Student: A single tyrosine stands out at the helical end of this site, on a bacterial Roadblock/LAMTOR2 domain-containing protein.

The target sequence: MQEILSELNREAGVVGSMVVTPDGMVVAAELGPSLDEDTVAALAAYMLGGVKNAMAMTGEQTATQFEVTSDFGRMVFLDVGPAYLVVVTHQNVNVDQTMIAIRSAAYKITHRRA

The starting minibinder: MEIELKFFIDPDAVSSEEKLEEFFEALEQVARQLADLMIENGAKSARVFRERRGYVFTFRIELN

A model of the two together, with the target as the first chain:
């Protein structure tokens, strides 16, 4: 799994990536020196907790991808099974090209046999 | 300062238009909770705007 994250991080505009469970457990992380793992994981867990509660209220598993964008960057979340792939990118990145790489990494993680 | 949340809903994962709207309303509460968190951490005010275009939900949080 670390190899998949390392490869994804070579894509232009990707700052770091991680795999996190909905309850906030970090399965794997490659965040580089500019990102604090505890801070990114806490933020990811906060967002995922809210999404999990929303799905519980409707009784359906409906959200498979979402993103949070601010002046400081973007976090992209993709469902990869019992966990989410979380990718931190620069705000000014070409989202279409970067999303191709992110989806490819998510596919490899989802189809990875543990 | 502005934070944007964008959710991409799989049409095959939603059983009805009523459920889609329920999910939109539930996710709006996530955006409003984030806005409240920003106030607790120093923002002076927050306004939440919401928009649905088919199966894409957008929430913008405007902070001072």

How do the two fit together?

Tutor: The binder's first strand pairs with a target strand around Gln65 to Thr69. Its first helix lies along the target helix running from that tyrosine, Tyr46, to Thr58, and reaches the loop at Glu60 to Ala63. All structures and binding changes here are computed by a model, not measured. Each trial alters the template, meaning the best binder so far.

Student: The first trial is F23K. Binder Phe23 rests against the target's Ala54, Met55, Thr58, Thr62 and Ala63. What happens?

Tutor: The design is predicted to bind better and becomes the template. Lys23 keeps Met55 and Thr58, forms a salt bridge with Glu60, and hydrogen bonds to Thr62 and the Glu60 backbone. This partly polar corner probably suits a flexible chain better than a bulky ring, though the new bonds need not be the reason.

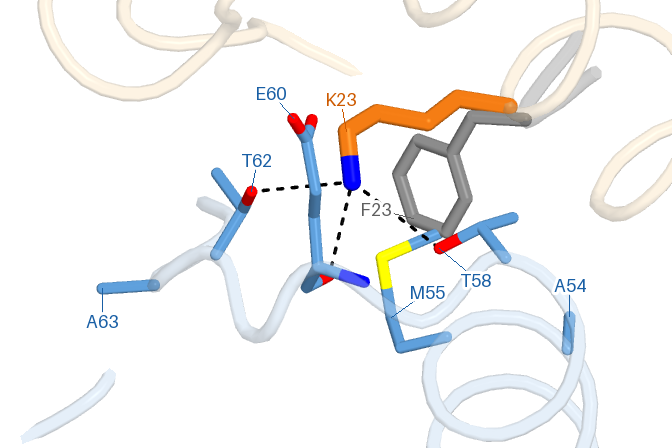
F23K beside target Ala54, Met55, Thr58, Glu60, Thr62 and Ala63, with the old side chain gray, the new one orange and target residues blue. The close-ups each come from a single predicted structure, whose polar contacts are dashed; a bond that most other predictions lack is treated as absent in the text.

Student: Next is A13L/K23Q/Q33R. Ala13 touches target Thr62, Lys23 has those new bonds, and Gln33 hydrogen bonds through its backbone to target Tyr46.

Tutor: Predicted affinity is higher, so all three carry forward. Leu13 lies against Thr62, Gln23 hydrogen bonds to Glu60 and Thr62 without a salt bridge, and Arg33 only grazes Tyr46. Binder Asp10 also gains a backbone bond to Thr62. A closer fit along the target loop may explain it, but no single replacement can take the credit.

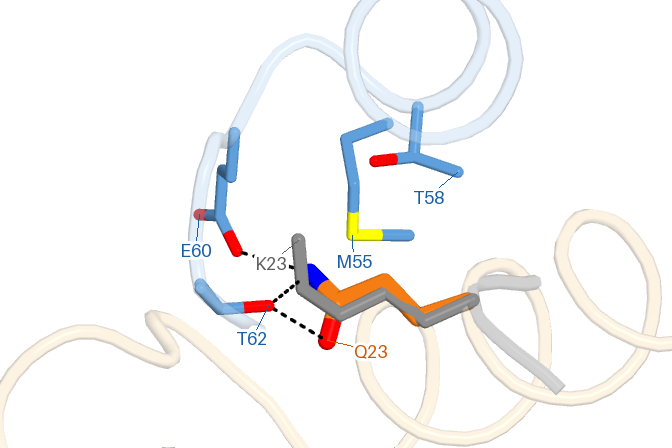
K23Q with target Met55, Thr58, Glu60 and Thr62.

Student: What about F8Y/Q23V/L27F? Phe8 lies across target Gln65 and Glu67, Gln23 bonds to the target loop, and Leu27 meets target Val51 and Met55.

Tutor: That is predicted to bind much worse. Tyr8 adds a hydrogen bond to Glu67, but Val23 makes none, Phe27 trades Met55 for Ala54 and Ala63, and binder Ser15 loses its bonds to Glu60. The larger ring at 27 might displace the binder helix, although the three effects cannot be separated.

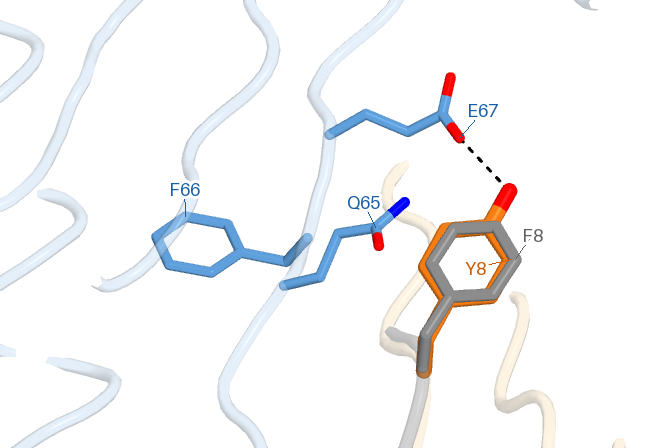
F8Y with target Gln65, Phe66 and Glu67.

Student: E4K reverses a charge. Glu4 pairs backbone to backbone with target Thr69.

Tutor: Predicted affinity is about the same, and the template stays. Lys4 makes the same bond. Since that contact uses only the main chain, the side chain's charge probably matters little.

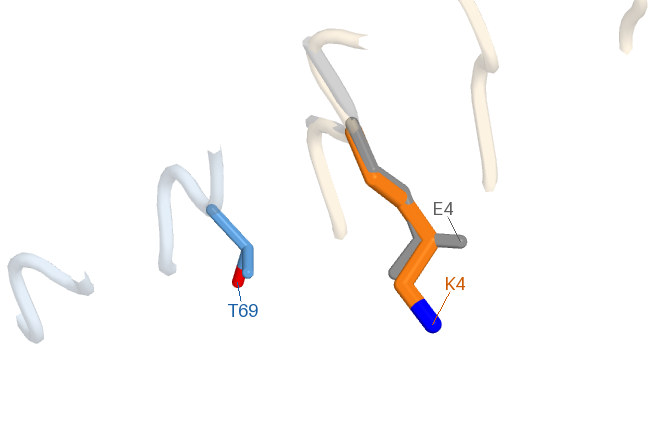
E4K with target Thr69.

Student: And L5R/L37I? Leu5 nestles against target Met47 and Val68, while Leu37 leans on target Tyr46.

Tutor: The predicted effect is strongly negative. Arg5 keeps Val68 but loses its packing with Met47, and Ile37 hardly reaches Tyr46. A charge among greasy side chains is a plausible cause, though this pair alone cannot show it.

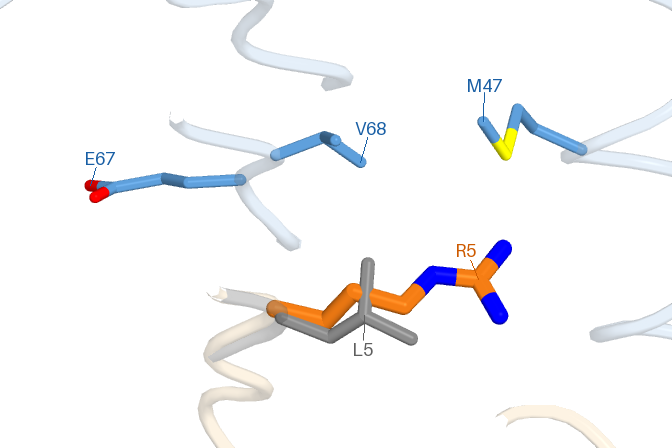
L5R with target Met47, Glu67 and Val68.

Student: Then comes M1N/L37D. Met1 just brushes target Asp71, and Leu37 again starts against Tyr46.

Tutor: This one is predicted to bind better, and both replacements enter the template. Asn1 has no lasting target contact. Asp37 stays against Tyr46 and adds a hydrogen bond, while binder Leu34 now touches that tyrosine too. Tyrosine offers both a ring and a hydroxyl, so engaging both may help, but Asp37 is not tested alone.

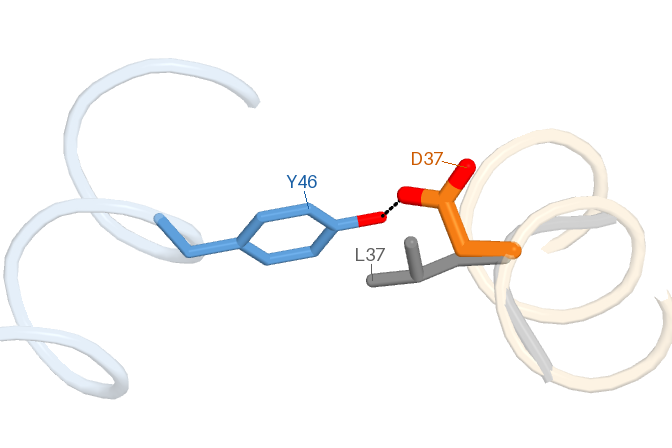
L37D with target Tyr46.

Student: How does F7L/F8Y/R53P fare? Phe7 contacts target Val51 and Phe66, Phe8 covers Gln65 and Glu67, and binder Arg53 makes no regular contact with the target.

Tutor: Predicted affinity is lower. Leu7 keeps both partners and adds Ala63, Tyr8 again bonds to Glu67, and Pro53 remains out of contact. Binder Leu5, however, loses target Val68. The smaller residue at 7 may fill its space less well, or proline may disturb the binder's second strand.

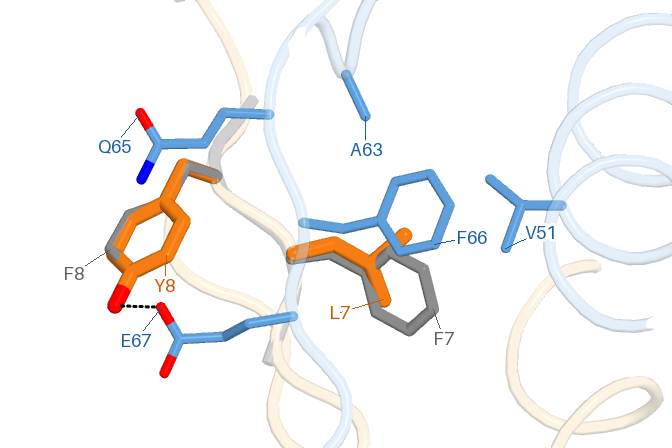
F8Y and F7L with target Val51, Ala63, Gln65, Phe66 and Glu67.

Student: Now Q23Y alone. Gln23 touches target Met55, Thr58 and Thr62, and hydrogen bonds to Glu60 and Thr62.

Tutor: The design is predicted to bind worse. Tyr23 bonds to Glu60 but gives up Thr62. Elsewhere, binder Ser15 loses Glu60 and binder Leu27 loses Val51. As with phenylalanine, a ring here seems too bulky for the neighbors to settle well.

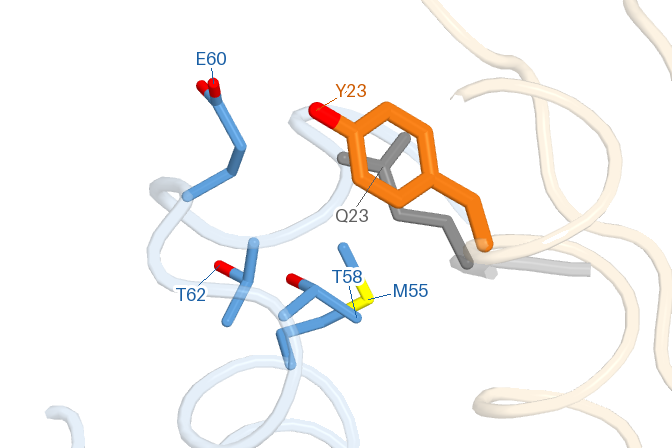
Q23Y with target Met55, Thr58, Glu60 and Thr62.

Student: What of E22P? Glu22, in the binder's first helix, rests on target Thr58.

Tutor: The predicted effect is roughly neutral, so Glu22 stays. Pro22 scarcely meets Thr58, and binder Lys19 loses its contacts with Thr58 and Glu60. These contacts appear dispensable. Proline often disrupts helices, but may be tolerated this near the start of one.

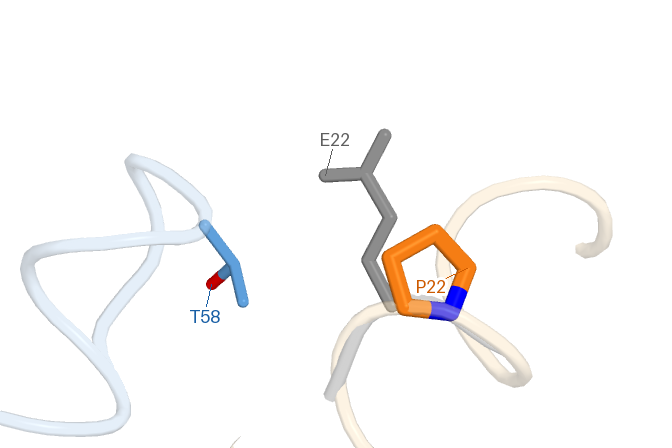
E22P with target Thr58.

Student: E4D shortens Glu4, whose contact is the backbone bond to target Thr69.

Tutor: It is predicted to bind about as well as the template, which is kept. Asp4 preserves the bond, and although binder Leu5 slips off target Met47, no clear cost follows. That again suggests position 4 works through its backbone.

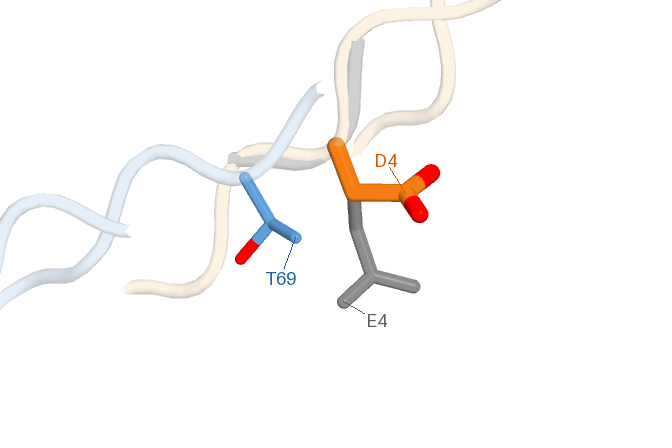
E4D with target Thr69.

Student: And F7D? The Phe7 ring sits against target Val51 and Phe66.

Tutor: Here the predicted effect is negative. Asp7 only skims Val51, Gln65 and Phe66, and binder Leu5 loses Val68. A short, charged side chain probably leaves the hydrophobic space between the target's helix and strand unfilled.

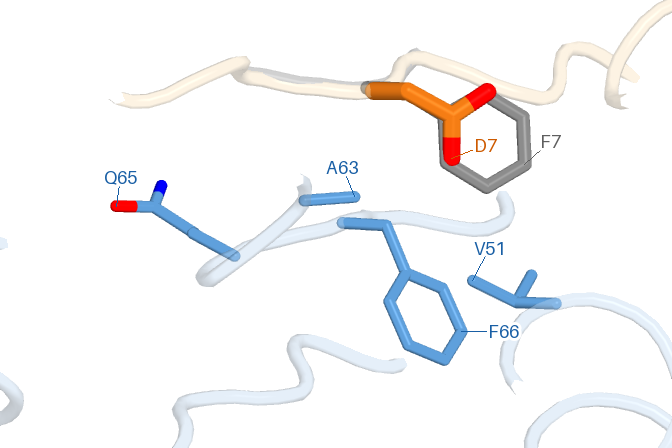
F7D with target Val51, Ala63, Gln65 and Phe66.

Student: Q23A trims Gln23, with its contacts to target Met55, Thr58, Glu60 and Thr62, down to a methyl group.

Tutor: Predicted affinity is essentially unchanged, and the template keeps Gln23. Ala23 makes no hydrogen bonds and only faint contact with Met55, Thr58 and Thr62. Glutamine's bonds therefore seem to add little overall, perhaps because water serves those groups equally well. The earlier gain from lysine may have come mostly from removing the ring.

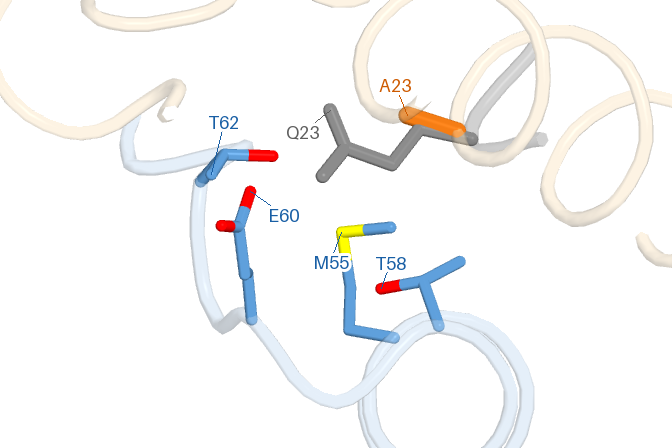
Q23A with target Met55, Thr58, Glu60 and Thr62.

Student: What does I9Q do? Ile9 lies against target Thr62 and Ala63.

Tutor: It is predicted to bind worse. Gln9 keeps Ala63 and hydrogen bonds to Thr62, while binder Ser15 loses its backbone bond to Glu60 and binder Gln23 loses Met55. The new bond apparently cannot replace the nonpolar packing of isoleucine.

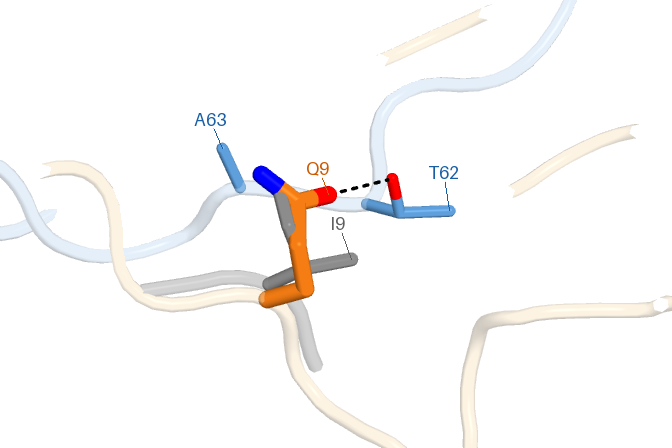
I9Q with target Thr62 and Ala63.

Student: Now L5R by itself, with Leu5 starting against target Met47 and Val68.

Tutor: Predicted affinity is far lower. Arg5 still touches Val68 and bonds to the backbone of Met47, but no longer packs against that residue. Burying a charge in this hydrophobic patch is probably costly, and that could be enough to account for the L5R/L37I result.

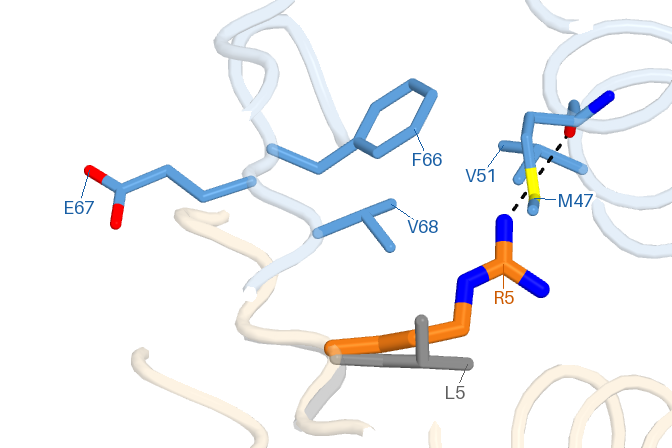
L5R with target Met47, Val51, Phe66, Glu67 and Val68.

Student: How about E4P/F8L/E22Y? Glu4 pairs with target Thr69, Phe8 pairs with Gln65 and covers it and Glu67, and Glu22 touches Thr58.

Tutor: The predicted effect is negative. Pro4 keeps a backbone bond to Thr69 and presses against it, Leu8 adds a backbone bond to target Thr64 but loses Glu67, and Tyr22 reaches target Met57 as well as Thr58. Binder Leu5 loses Met47. Proline may strain the paired strand, or the ring at 8 may be missed; the contacts do not settle which.

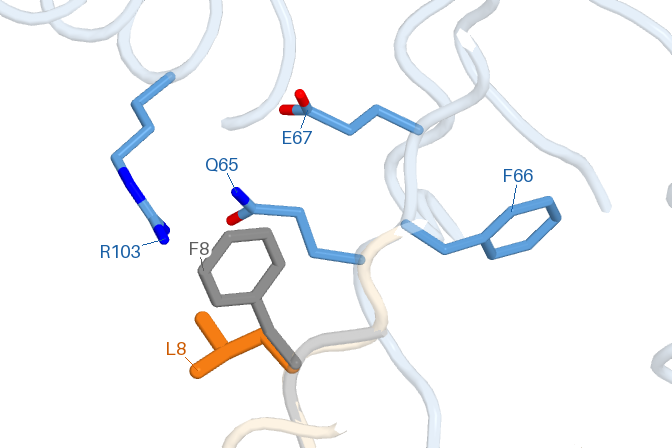
F8L with target Gln65, Phe66, Glu67 and Arg103.

Student: And E22L, again where Glu22 rests on target Thr58?

Tutor: It is predicted to bind neither better nor worse, so the template stands. Leu22 also touches Thr58, while binder Val30 loses target Gly50. As with proline, the result suggests that little depends on this side chain.

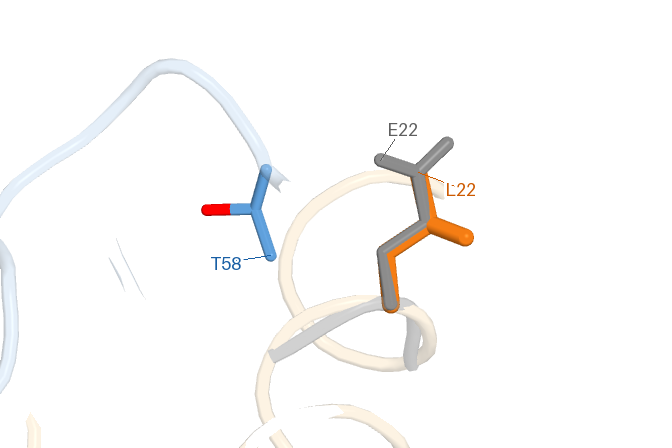
E22L with target Thr58.

Student: Which design is best overall?

Tutor: The one from the sixth trial, carrying M1N/A13L/F23Q/Q33R/L37D relative to the start. It is predicted to bind much better than the starting design, and its interface is modelled with confidence.

Its sequence: NEIELKFFIDPDLVSSEEKLEEQFEALEQVARRLADDMIENGAKSARVFRERRGYVFTFRIELN

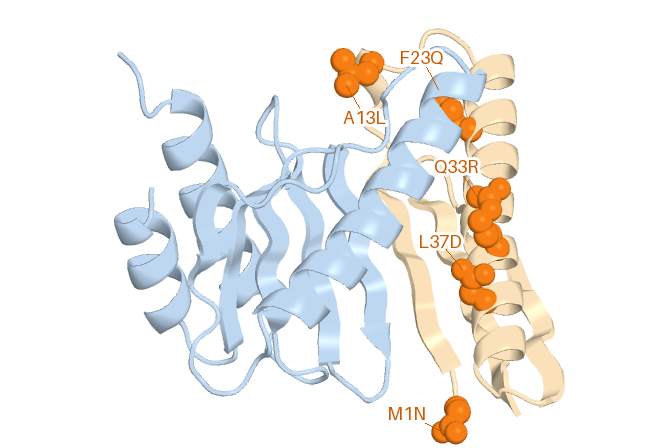
The whole final complex, with the target pale blue, the binder pale orange and side chains that differ from the start as orange spheres.

Student: So what does this target want from a binder?

Tutor: The predictions favor a strand whose backbone at positions 4, 6 and 8 pairs with target Thr69, Glu67 and Gln65, with hydrophobic side chains in between. Leu5 suits target Met47 and Val68, Phe7 suits Val51 and Phe66, and Ile9 suits Thr62 and Ala63. A charged or polar replacement at each lowers predicted affinity, most sharply arginine at 5.

On the binder helix, they favor avoiding an aromatic ring at 23, where glutamine and alanine do about equally well. Leu27 against target Val51 and Met55, Asp37 at target Tyr46 and Leu13 at target Thr62 all belong to the best design, though none is tested in isolation. Phe8 is likewise the cautious choice, since every combination replacing it is predicted to bind worse. Positions 4 and 22 tolerate the single replacements tried. Above all, the predictions favor keeping the strand's nonpolar packing rather than trading it for an extra hydrogen bond.